Client: The target is the mRNA-degrading endonuclease RelE of the RelBE toxin-antitoxin system, from Stackebrandtia albiflava.

Target sequence: MVRFAVRFTGSAARTRDDLPGPARRALDDLVERLASDPFLGGAPAEAAAEHSATFGRGGVLEYAVHTRLTTVSVIRIVYMG

Starting minibinder: GRRRRRRRRLLALLDSATRLLRRGHRRRAARFIRRAAEVLREMRRDGDDPELYRFASRFFRRFPRRHRRIVPPFFRRIA

Folding the sequences together gives this model.
């Protein structure tokens, strides 16, 4: 099974780095799931199509899957906690 | 498609709103919050992304408690 690299855009990385501990741990868990299966058990979607997934009590991750490059690019993190 | 554009729109509006609220720009945040609620109503009506809808609805429930003076009353019924 191919493991995907997960990369963060500058804006998303800044939000990640400012998350409180519990939210950061929940984000890290979601990132591990994406690295193992970027479709999170769903059917493969269109390459480069935008996806979203929730984490913790108040987080949402927006990302793109680049299957040919085996990379997930995290575009945006919204934390509302 | 339309679902993906709507999802992107919702997330961008919520991102803007939360950033403005953290900086104390309540009137500007309220404009983004109002537009986000419109997108949520469309998502509920059309059945789009039910997990994201449920997640965002929890934010509006918590948001009225945290910023009650600027949240329109109809947001309280979304939860």
């Amino acid at each position: 099974m191919v493991r995907f690299a997960v990369r963060f855009t500058g804006s998303a990385a800044r939000t990640r780095d400012d998350l409180p501990g519990p939210a950061r741990r929940a984000l890290d868990d979601l990132v591990e799931r994406l690295a193992s299966d970027p479709f999170l058990g769903g059917a493969p979607a269109e390459a480069a199509a935008e996806h979203s997934a929730t984490f913790g009590r108040g987080g949402v991750l927006e990302y793109a899957v680049h299957t040919r490059l085996t990379t997930v690019s995290v575009i945006r993190i919204v934390y509302m906690g | 498609g339309r679902r993906r554009r709507r999802r992107r729109r919702l997330l961008a509006l919520l991102d803007s709103a939360t950033r403005l609220l953290r900086r104390g720009h309540r009137r500007r945040a309220a404009r983004f919050i109002r537009r986000a609620a419109e997108v949520l109503r469309e998502m509920r009506r059309d059945g789009d992304d039910p997990e994201l809808y449920r997640f965002a609805s929890r934010f509006f429930r918590r948001f009225p408690r945290r910023h009650r003076r600027i949240v329109p009353p109809f947001f309280r019924r979304i939860a």

Consultant: Every structure and binding outcome here is predicted, and none is measured.

Client: Suppose the first trial swaps p.Leu11Ile and p.Asp15Glu into the binder. Is that an upgrade?

Consultant: No, a predicted downgrade, so the starting design remains the parent, the best design so far. On the first helix, Ile11 keeps leucine's contacts with target Val60 and Glu62 and adds Arg76, while Glu15 preserves the salt bridge to that arginine. However, binder Arg19 loses its hydrogen bond to target Ser11, and binder Leu52 leaves target Val60, suggesting a shifted fit.

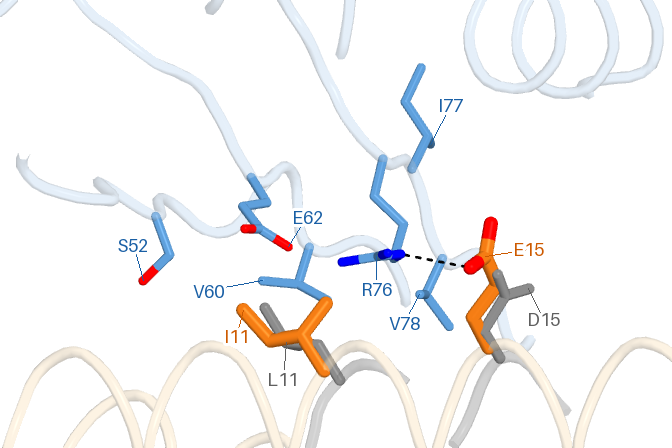
Changes p.Leu11Ile and p.Asp15Glu, with old side chains gray, new ones orange, and target residues including Val60, Glu62 and Arg76 blue. Each close-up shows one of several predicted models, with close polar atoms joined by dashes; the description keeps to bonds found in a majority of the models.

Client: How do p.Leu14Trp, p.Phe55Trp and p.Phe59Val affect the thermodynamic favourability of binding?

Consultant: It is predicted to fall sharply. All three original residues touch target Met80, and binder Phe55, on the third helix, also covers target Thr54, Gly58, Gly59 and Val60. The variant has no reliable docked position. Two bulky tryptophans and a smaller valine may distort this hydrophobic cluster.

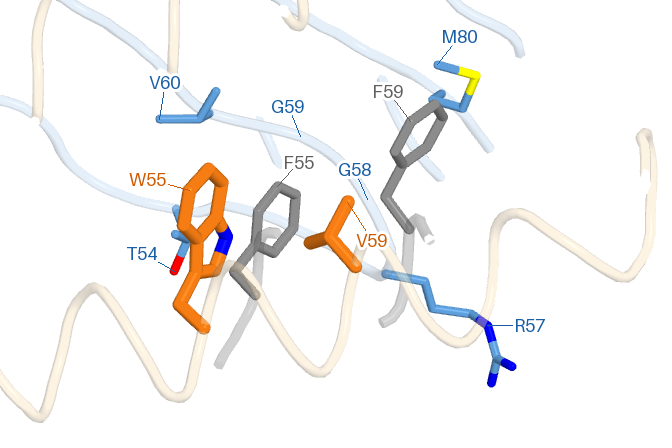
Changes p.Phe55Trp and p.Phe59Val near target Thr54, Val60 and Met80.

Client: Evaluate p.Arg3Glu with p.Asp15Glu: better binder, worse binder, or equivalent?

Consultant: A better binder by prediction, and the new parent. Like the aspartate, binder Glu15 pairs with target Arg76, though it gives up contact with Val78. Binder position 3 has no lasting target contact either way, so contacts don't explain the gain. Glu3 might ease repulsion in the arginine-rich first helix, but neither change is tested alone.

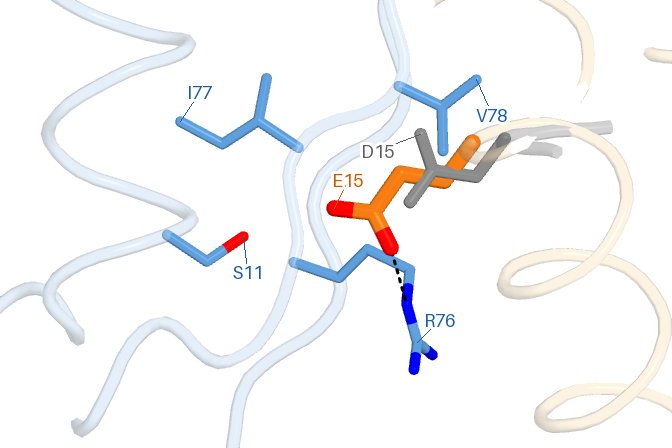
Change p.Asp15Glu beside target Arg76 and Val78.

Client: Would swapping in p.Arg8His, p.Arg19Tyr and p.Arg22Gly be an upgrade?

Consultant: No, a large predicted downgrade. In the parent, Arg8 forms a salt bridge with target Glu50 and Arg19 hydrogen-bonds to target Ser11, while Arg22 has no consistent partner. The variant cannot be placed with confidence. Mostly neutral histidine probably weakens the charge pairing, and glycine may loosen the helix.

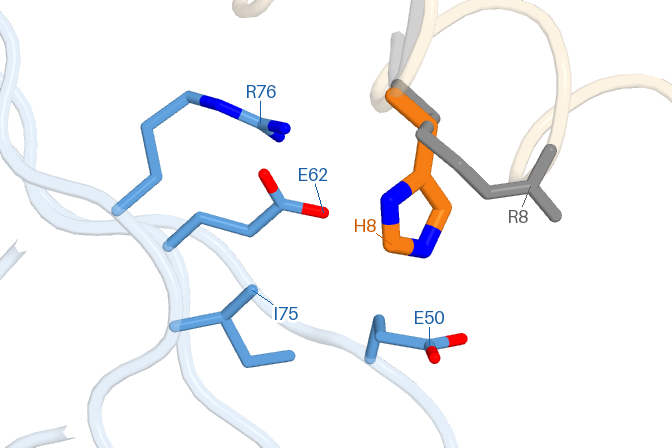
Change p.Arg8His near target Glu50 and Glu62.

Client: What happens to the favourability of binding with p.Leu11Ile and p.Phe55Tyr?

Consultant: It drops steeply in the prediction. The parent's Leu11 and Phe55 both rest on target Val60, from different helices. Altering both may unsettle that shared patch, but no trustworthy complex emerges to show how.

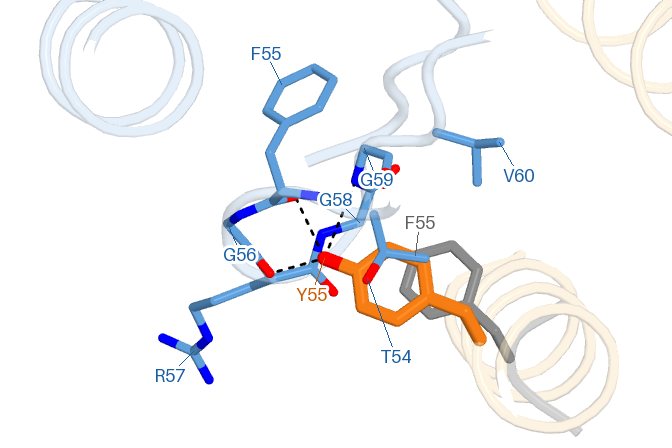
Change p.Phe55Tyr near target Thr54, Gly58 and Val60.

Client: Is the binder better, worse or equivalent with p.Arg7Gln, p.Arg8Lys and p.Phe55Trp?

Consultant: Much worse, as modelled. Binder Arg7 hydrogen-bonds to the backbone of target Glu50 and lies against Ser52, whereas Gln7 only grazes Glu50. Binder Lys8 keeps the salt bridge, and Trp55 adds contact with target Val78 and a hydrogen bond to the Gly59 backbone. Yet binder Arg19 and Leu52 lose their partners, so local gains need not improve the whole interface.

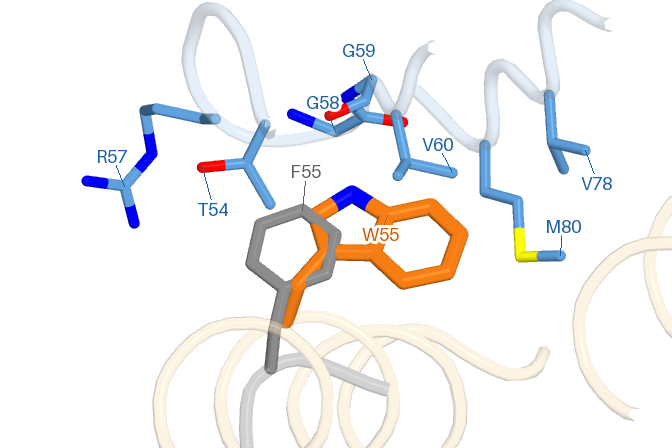
Change p.Phe55Trp with target Gly59, Val78 and Met80.

Client: Suppose the next trial brings in p.Arg7Gln, p.Glu15Pro and p.Arg19Ala. An upgrade?

Consultant: No, a severe computed downgrade, with no dependable binding arrangement. The changes remove the side chains that bond to target Glu50, Arg76 and Ser11. Proline also lacks the backbone hydrogen that a helix needs, so it may bend the first helix where it faces the target.

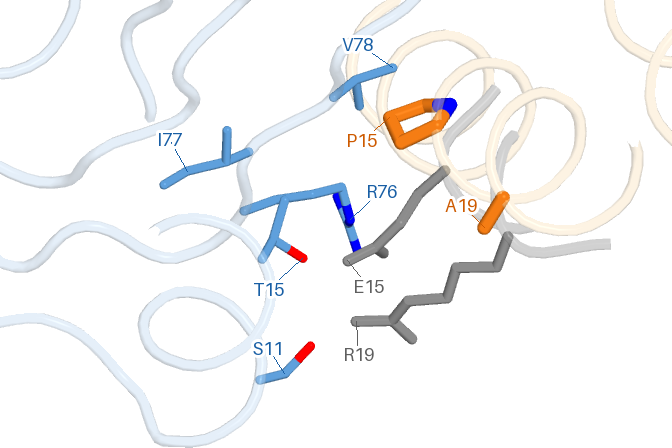
Changes p.Glu15Pro and p.Arg19Ala, laid onto the parent's pose, near target Ser11 and Arg76.

Client: How does binding favourability respond to p.Arg4His, p.Ala12Asp and p.Phe63Ala?

Consultant: It is expected to go far down. Binder Arg4 rests on target Ala49, while His4 only skims Ala49 and Glu50. Binder Asp12 turns alanine's faint contact with target Arg76 into a salt bridge, but the bond from binder Arg19 to target Ser11 disappears. Binder loop position 63 has no stable contact either way. The added charge pair evidently cannot offset the rest.

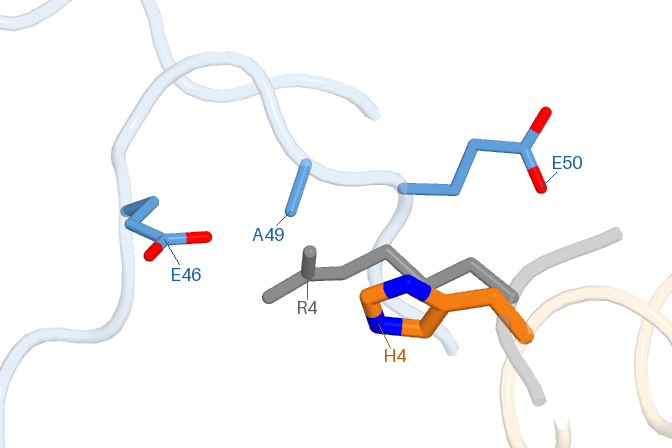
Change p.Arg4His beside target Glu46, Ala49 and Glu50.

Client: Evaluate p.Arg7Leu, p.Ala12Val and p.Phe59Asp: better, worse or equivalent?

Consultant: A far worse binder in the prediction, and its placement is uncertain. Binder Leu7 cannot make arginine's side-chain hydrogen bond, and Val12 suits a helix less well than alanine. Asp59 puts a charge where the parent's ring meets nonpolar target Met80, which is probably costly.

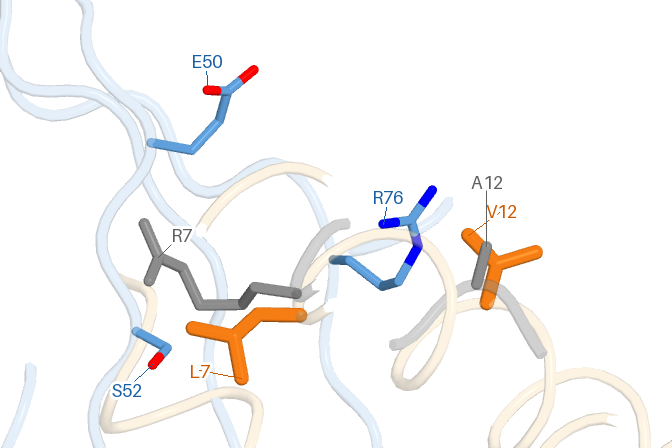
Changes p.Arg7Leu and p.Ala12Val, laid onto the parent's pose, near target Glu50, Ser52 and Arg76.

Client: Would p.Leu11Val, p.Leu14Phe and p.Phe63Leu upgrade binding?

Consultant: No, the modelled downgrade is large, and no convincing docking appears. Valine may be too short to replace binder Leu11 against target Val60 and Glu62. A ring replacing binder Leu14 may crowd target Met80, which would also fit the earlier tryptophan result, though neither is isolated.

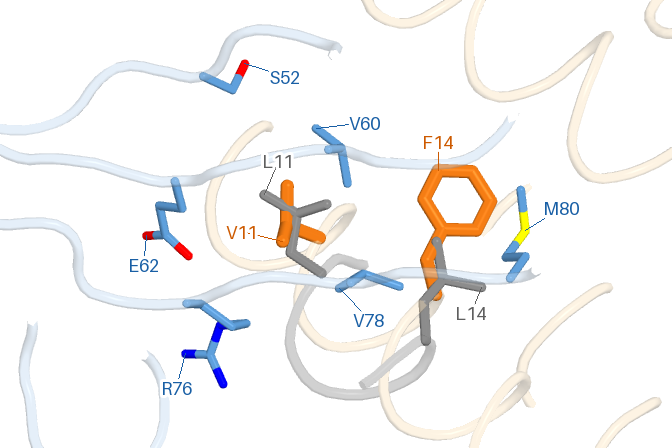
Changes p.Leu11Val and p.Leu14Phe with target Val60, Glu62 and Met80.

Client: How is favourability affected by p.Arg7Leu, p.Leu11Trp and p.Phe63Arg?

Consultant: Predicted favourability plunges, leaving no clear bound position. The binder again gives up the arginine that bonds to the backbone of target Glu50, and tryptophan may be too large for leucine's place on the target's strands. The share of binder Arg63 is unknown.

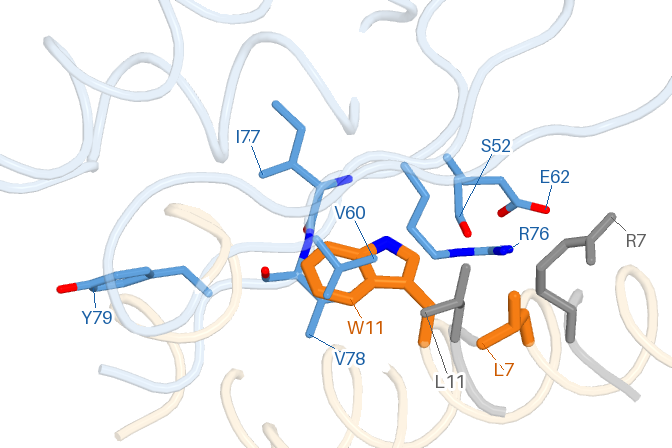
Changes p.Leu11Trp and p.Arg7Leu, laid onto the parent's pose, near target Ser52, Val60 and Glu62.

Client: Do p.Arg8Thr, p.Ala12Pro and p.Phe59Leu make a better, worse or equivalent binder?

Consultant: A much worse one, as computed, without a credible complex. Threonine cannot keep the salt bridge to target Glu50, proline probably disrupts the first helix, and leucine offers target Met80 less surface than phenylalanine does.

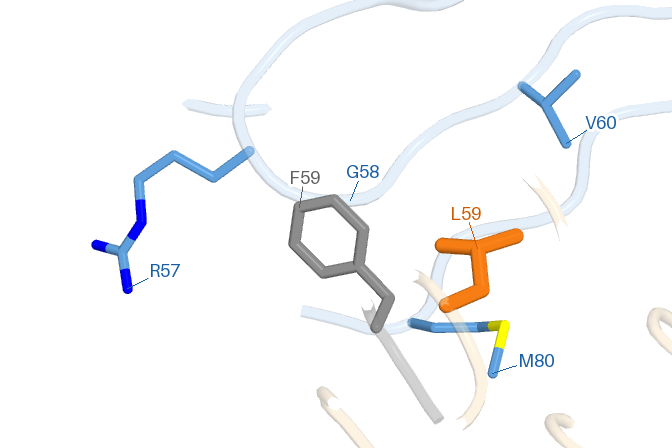
Change p.Phe59Leu near target Val60 and Met80.

Client: Suppose someone swaps in p.Leu11Phe, p.Glu15Asp and p.Phe60Leu. Is that an upgrade?

Consultant: No, a predicted downgrade. Binder Phe11 keeps leucine's contacts and spreads onto target Ser52, Leu61 and Arg76. Binder Asp15 touches Arg76 without the salt bridge, although aspartate makes it in the starting design, so the new ring may be shifting the helix. Binder Arg19 and Leu52 lose their contacts too, while position 60 has no regular partner either way.

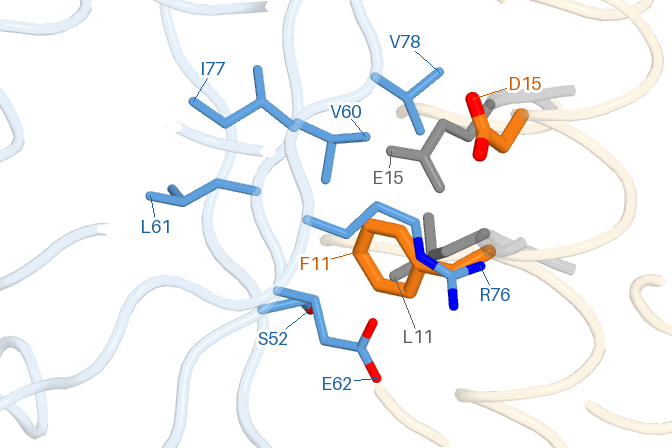
Changes p.Leu11Phe and p.Glu15Asp with target Ser52, Leu61 and Arg76.

Client: What do p.Arg7Met, p.Phe55Tyr and p.Arg62Lys do to the favourability of binding?

Consultant: It rises greatly in the prediction, and this becomes the parent. Binder Tyr55 keeps contact with target Thr54, leaves phenylalanine's other partners and hydrogen-bonds to Ser52, plausibly through its new hydroxyl. Where binder Arg62 has no steady partner, Lys62 bonds to the backbone of target Arg57 and lies against Gly58 and Met80.

Binder Phe59 now meets target Val60, Phe63 meets target Met80, and Thr18 meets target Tyr79. In exchange, binder Leu52 leaves Val60, and Met7 loses the bond to target Glu50 and only brushes Ser52. The third helix seems to settle differently. No single change earns the credit, especially as Tyr55 fares badly alongside Ile11.

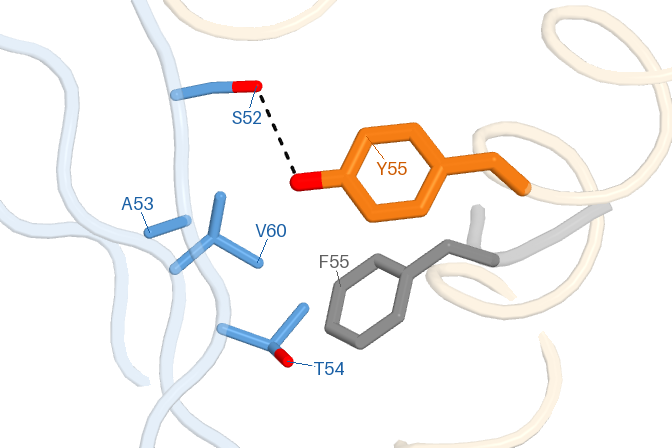
Change p.Phe55Tyr, with the old binder laid onto the new pose, near target Ser52 and Thr54.

Client: Evaluate p.Leu11Ile with p.Asp49Asn on this parent: better, worse or equivalent?

Consultant: Far worse by prediction, with no reliable placement. Binder Leu11 still sits on target Val60 and Glu62 in the parent, while loop residue Asp49 has no lasting contact. Isoleucine branches closer to the backbone and may fit poorly, but either change could contribute.

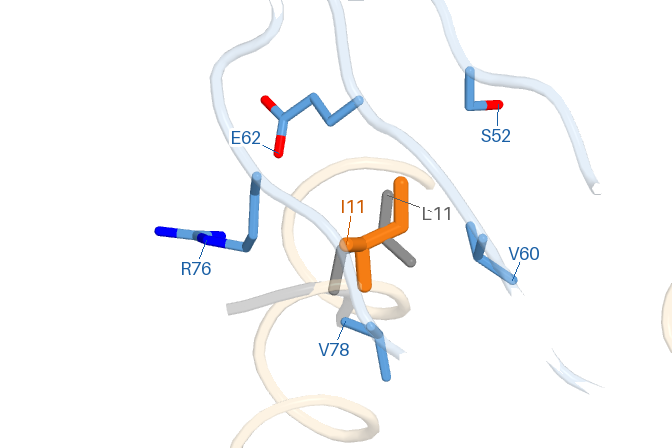
Change p.Leu11Ile near target Val60, Glu62 and Arg76.

Client: Would pairing p.Leu11Ile with p.Ile33Val be an upgrade?

Consultant: No, another large predicted downgrade, and the docking is again unresolved. Binder Ile33, on the second helix, has no consistent target contact. Every trial containing Ile11 loses, whatever accompanies it, which suggests that leucine's shape matters beyond its hydrophobicity.

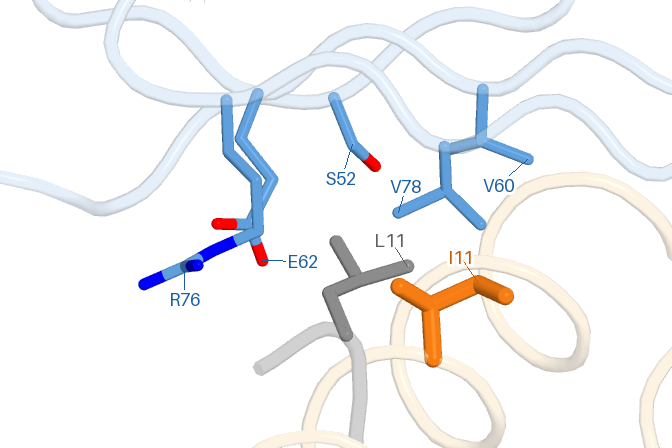
Change p.Leu11Ile with target Ser52, Val60 and Val78.

Client: How do p.Arg34Leu and p.Asp49Asn affect binding favourability?

Consultant: It is computed to fall a long way, so the parent stays. Neither binder position steadily touches the target, before or after. Yet binder Tyr55 loses its bond to target Ser52, Phe59 leaves target Val60, and Thr18 leaves target Tyr79, while binder Met7 settles onto target Glu50, His51 and Ser52. The effect appears indirect, perhaps through the binder's fold or charge.

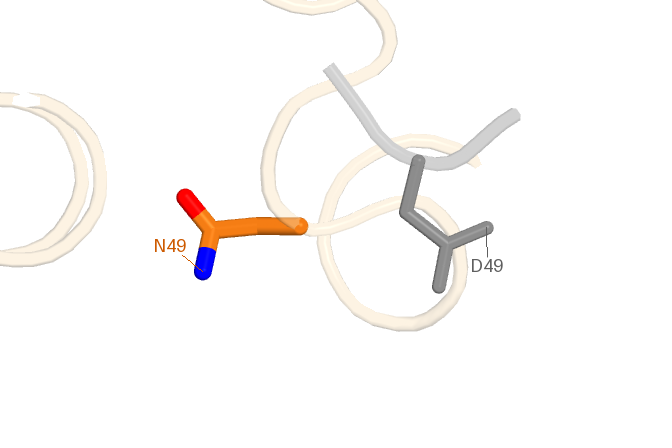
Change p.Asp49Asn, with the old binder laid onto the new pose and no target residue close enough to draw.

Client: Which design is best overall?

Consultant: The one carrying p.Arg3Glu, p.Arg7Met, p.Asp15Glu, p.Phe55Tyr and p.Arg62Lys. It is predicted to bind far better than the start, with a confidently modelled interface.

Its sequence: GRERRRMRRLLALLESATRLLRRGHRRRAARFIRRAAEVLREMRRDGDDPELYRYASRFFRKFPRRHRRIVPPFFRRIA

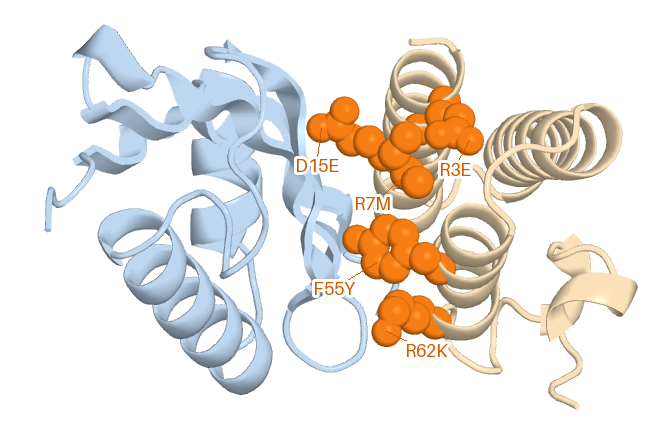
The whole final complex, with the target pale blue, the binder pale orange, and side chains that differ from the start as orange spheres.

Client: What does this target want from a binder?

Consultant: On the binder's first helix, the predictions favour leucine at 11 against target Val60 and Glu62, flanked by a positive residue at 8 for target Glu50 and an acidic one at 15 for target Arg76. Binder Thr18 rests on target Tyr79 and Met80, while binder Arg4 and Arg22 bond to the target backbone at Glu50 and Tyr79.

On the third helix and following loop, they favour Tyr55 and Lys62, introduced together with Met7, to hydrogen-bond to target Ser52 and the Arg57 backbone. Binder Phe59 and Phe63 give aromatic cover to target Val60 and Met80, and binder Pro64 and Arg66 hold target Gly81.

They disfavour replacing binder Leu11, putting proline or glycine in the first helix, and using aromatic rings at 14, tryptophan at 55, or smaller or charged residues at 59. These warnings all come from combined changes, so each is an inference. Even positions away from the interface deserve care, and an extra contact may not pay when established ones are lost.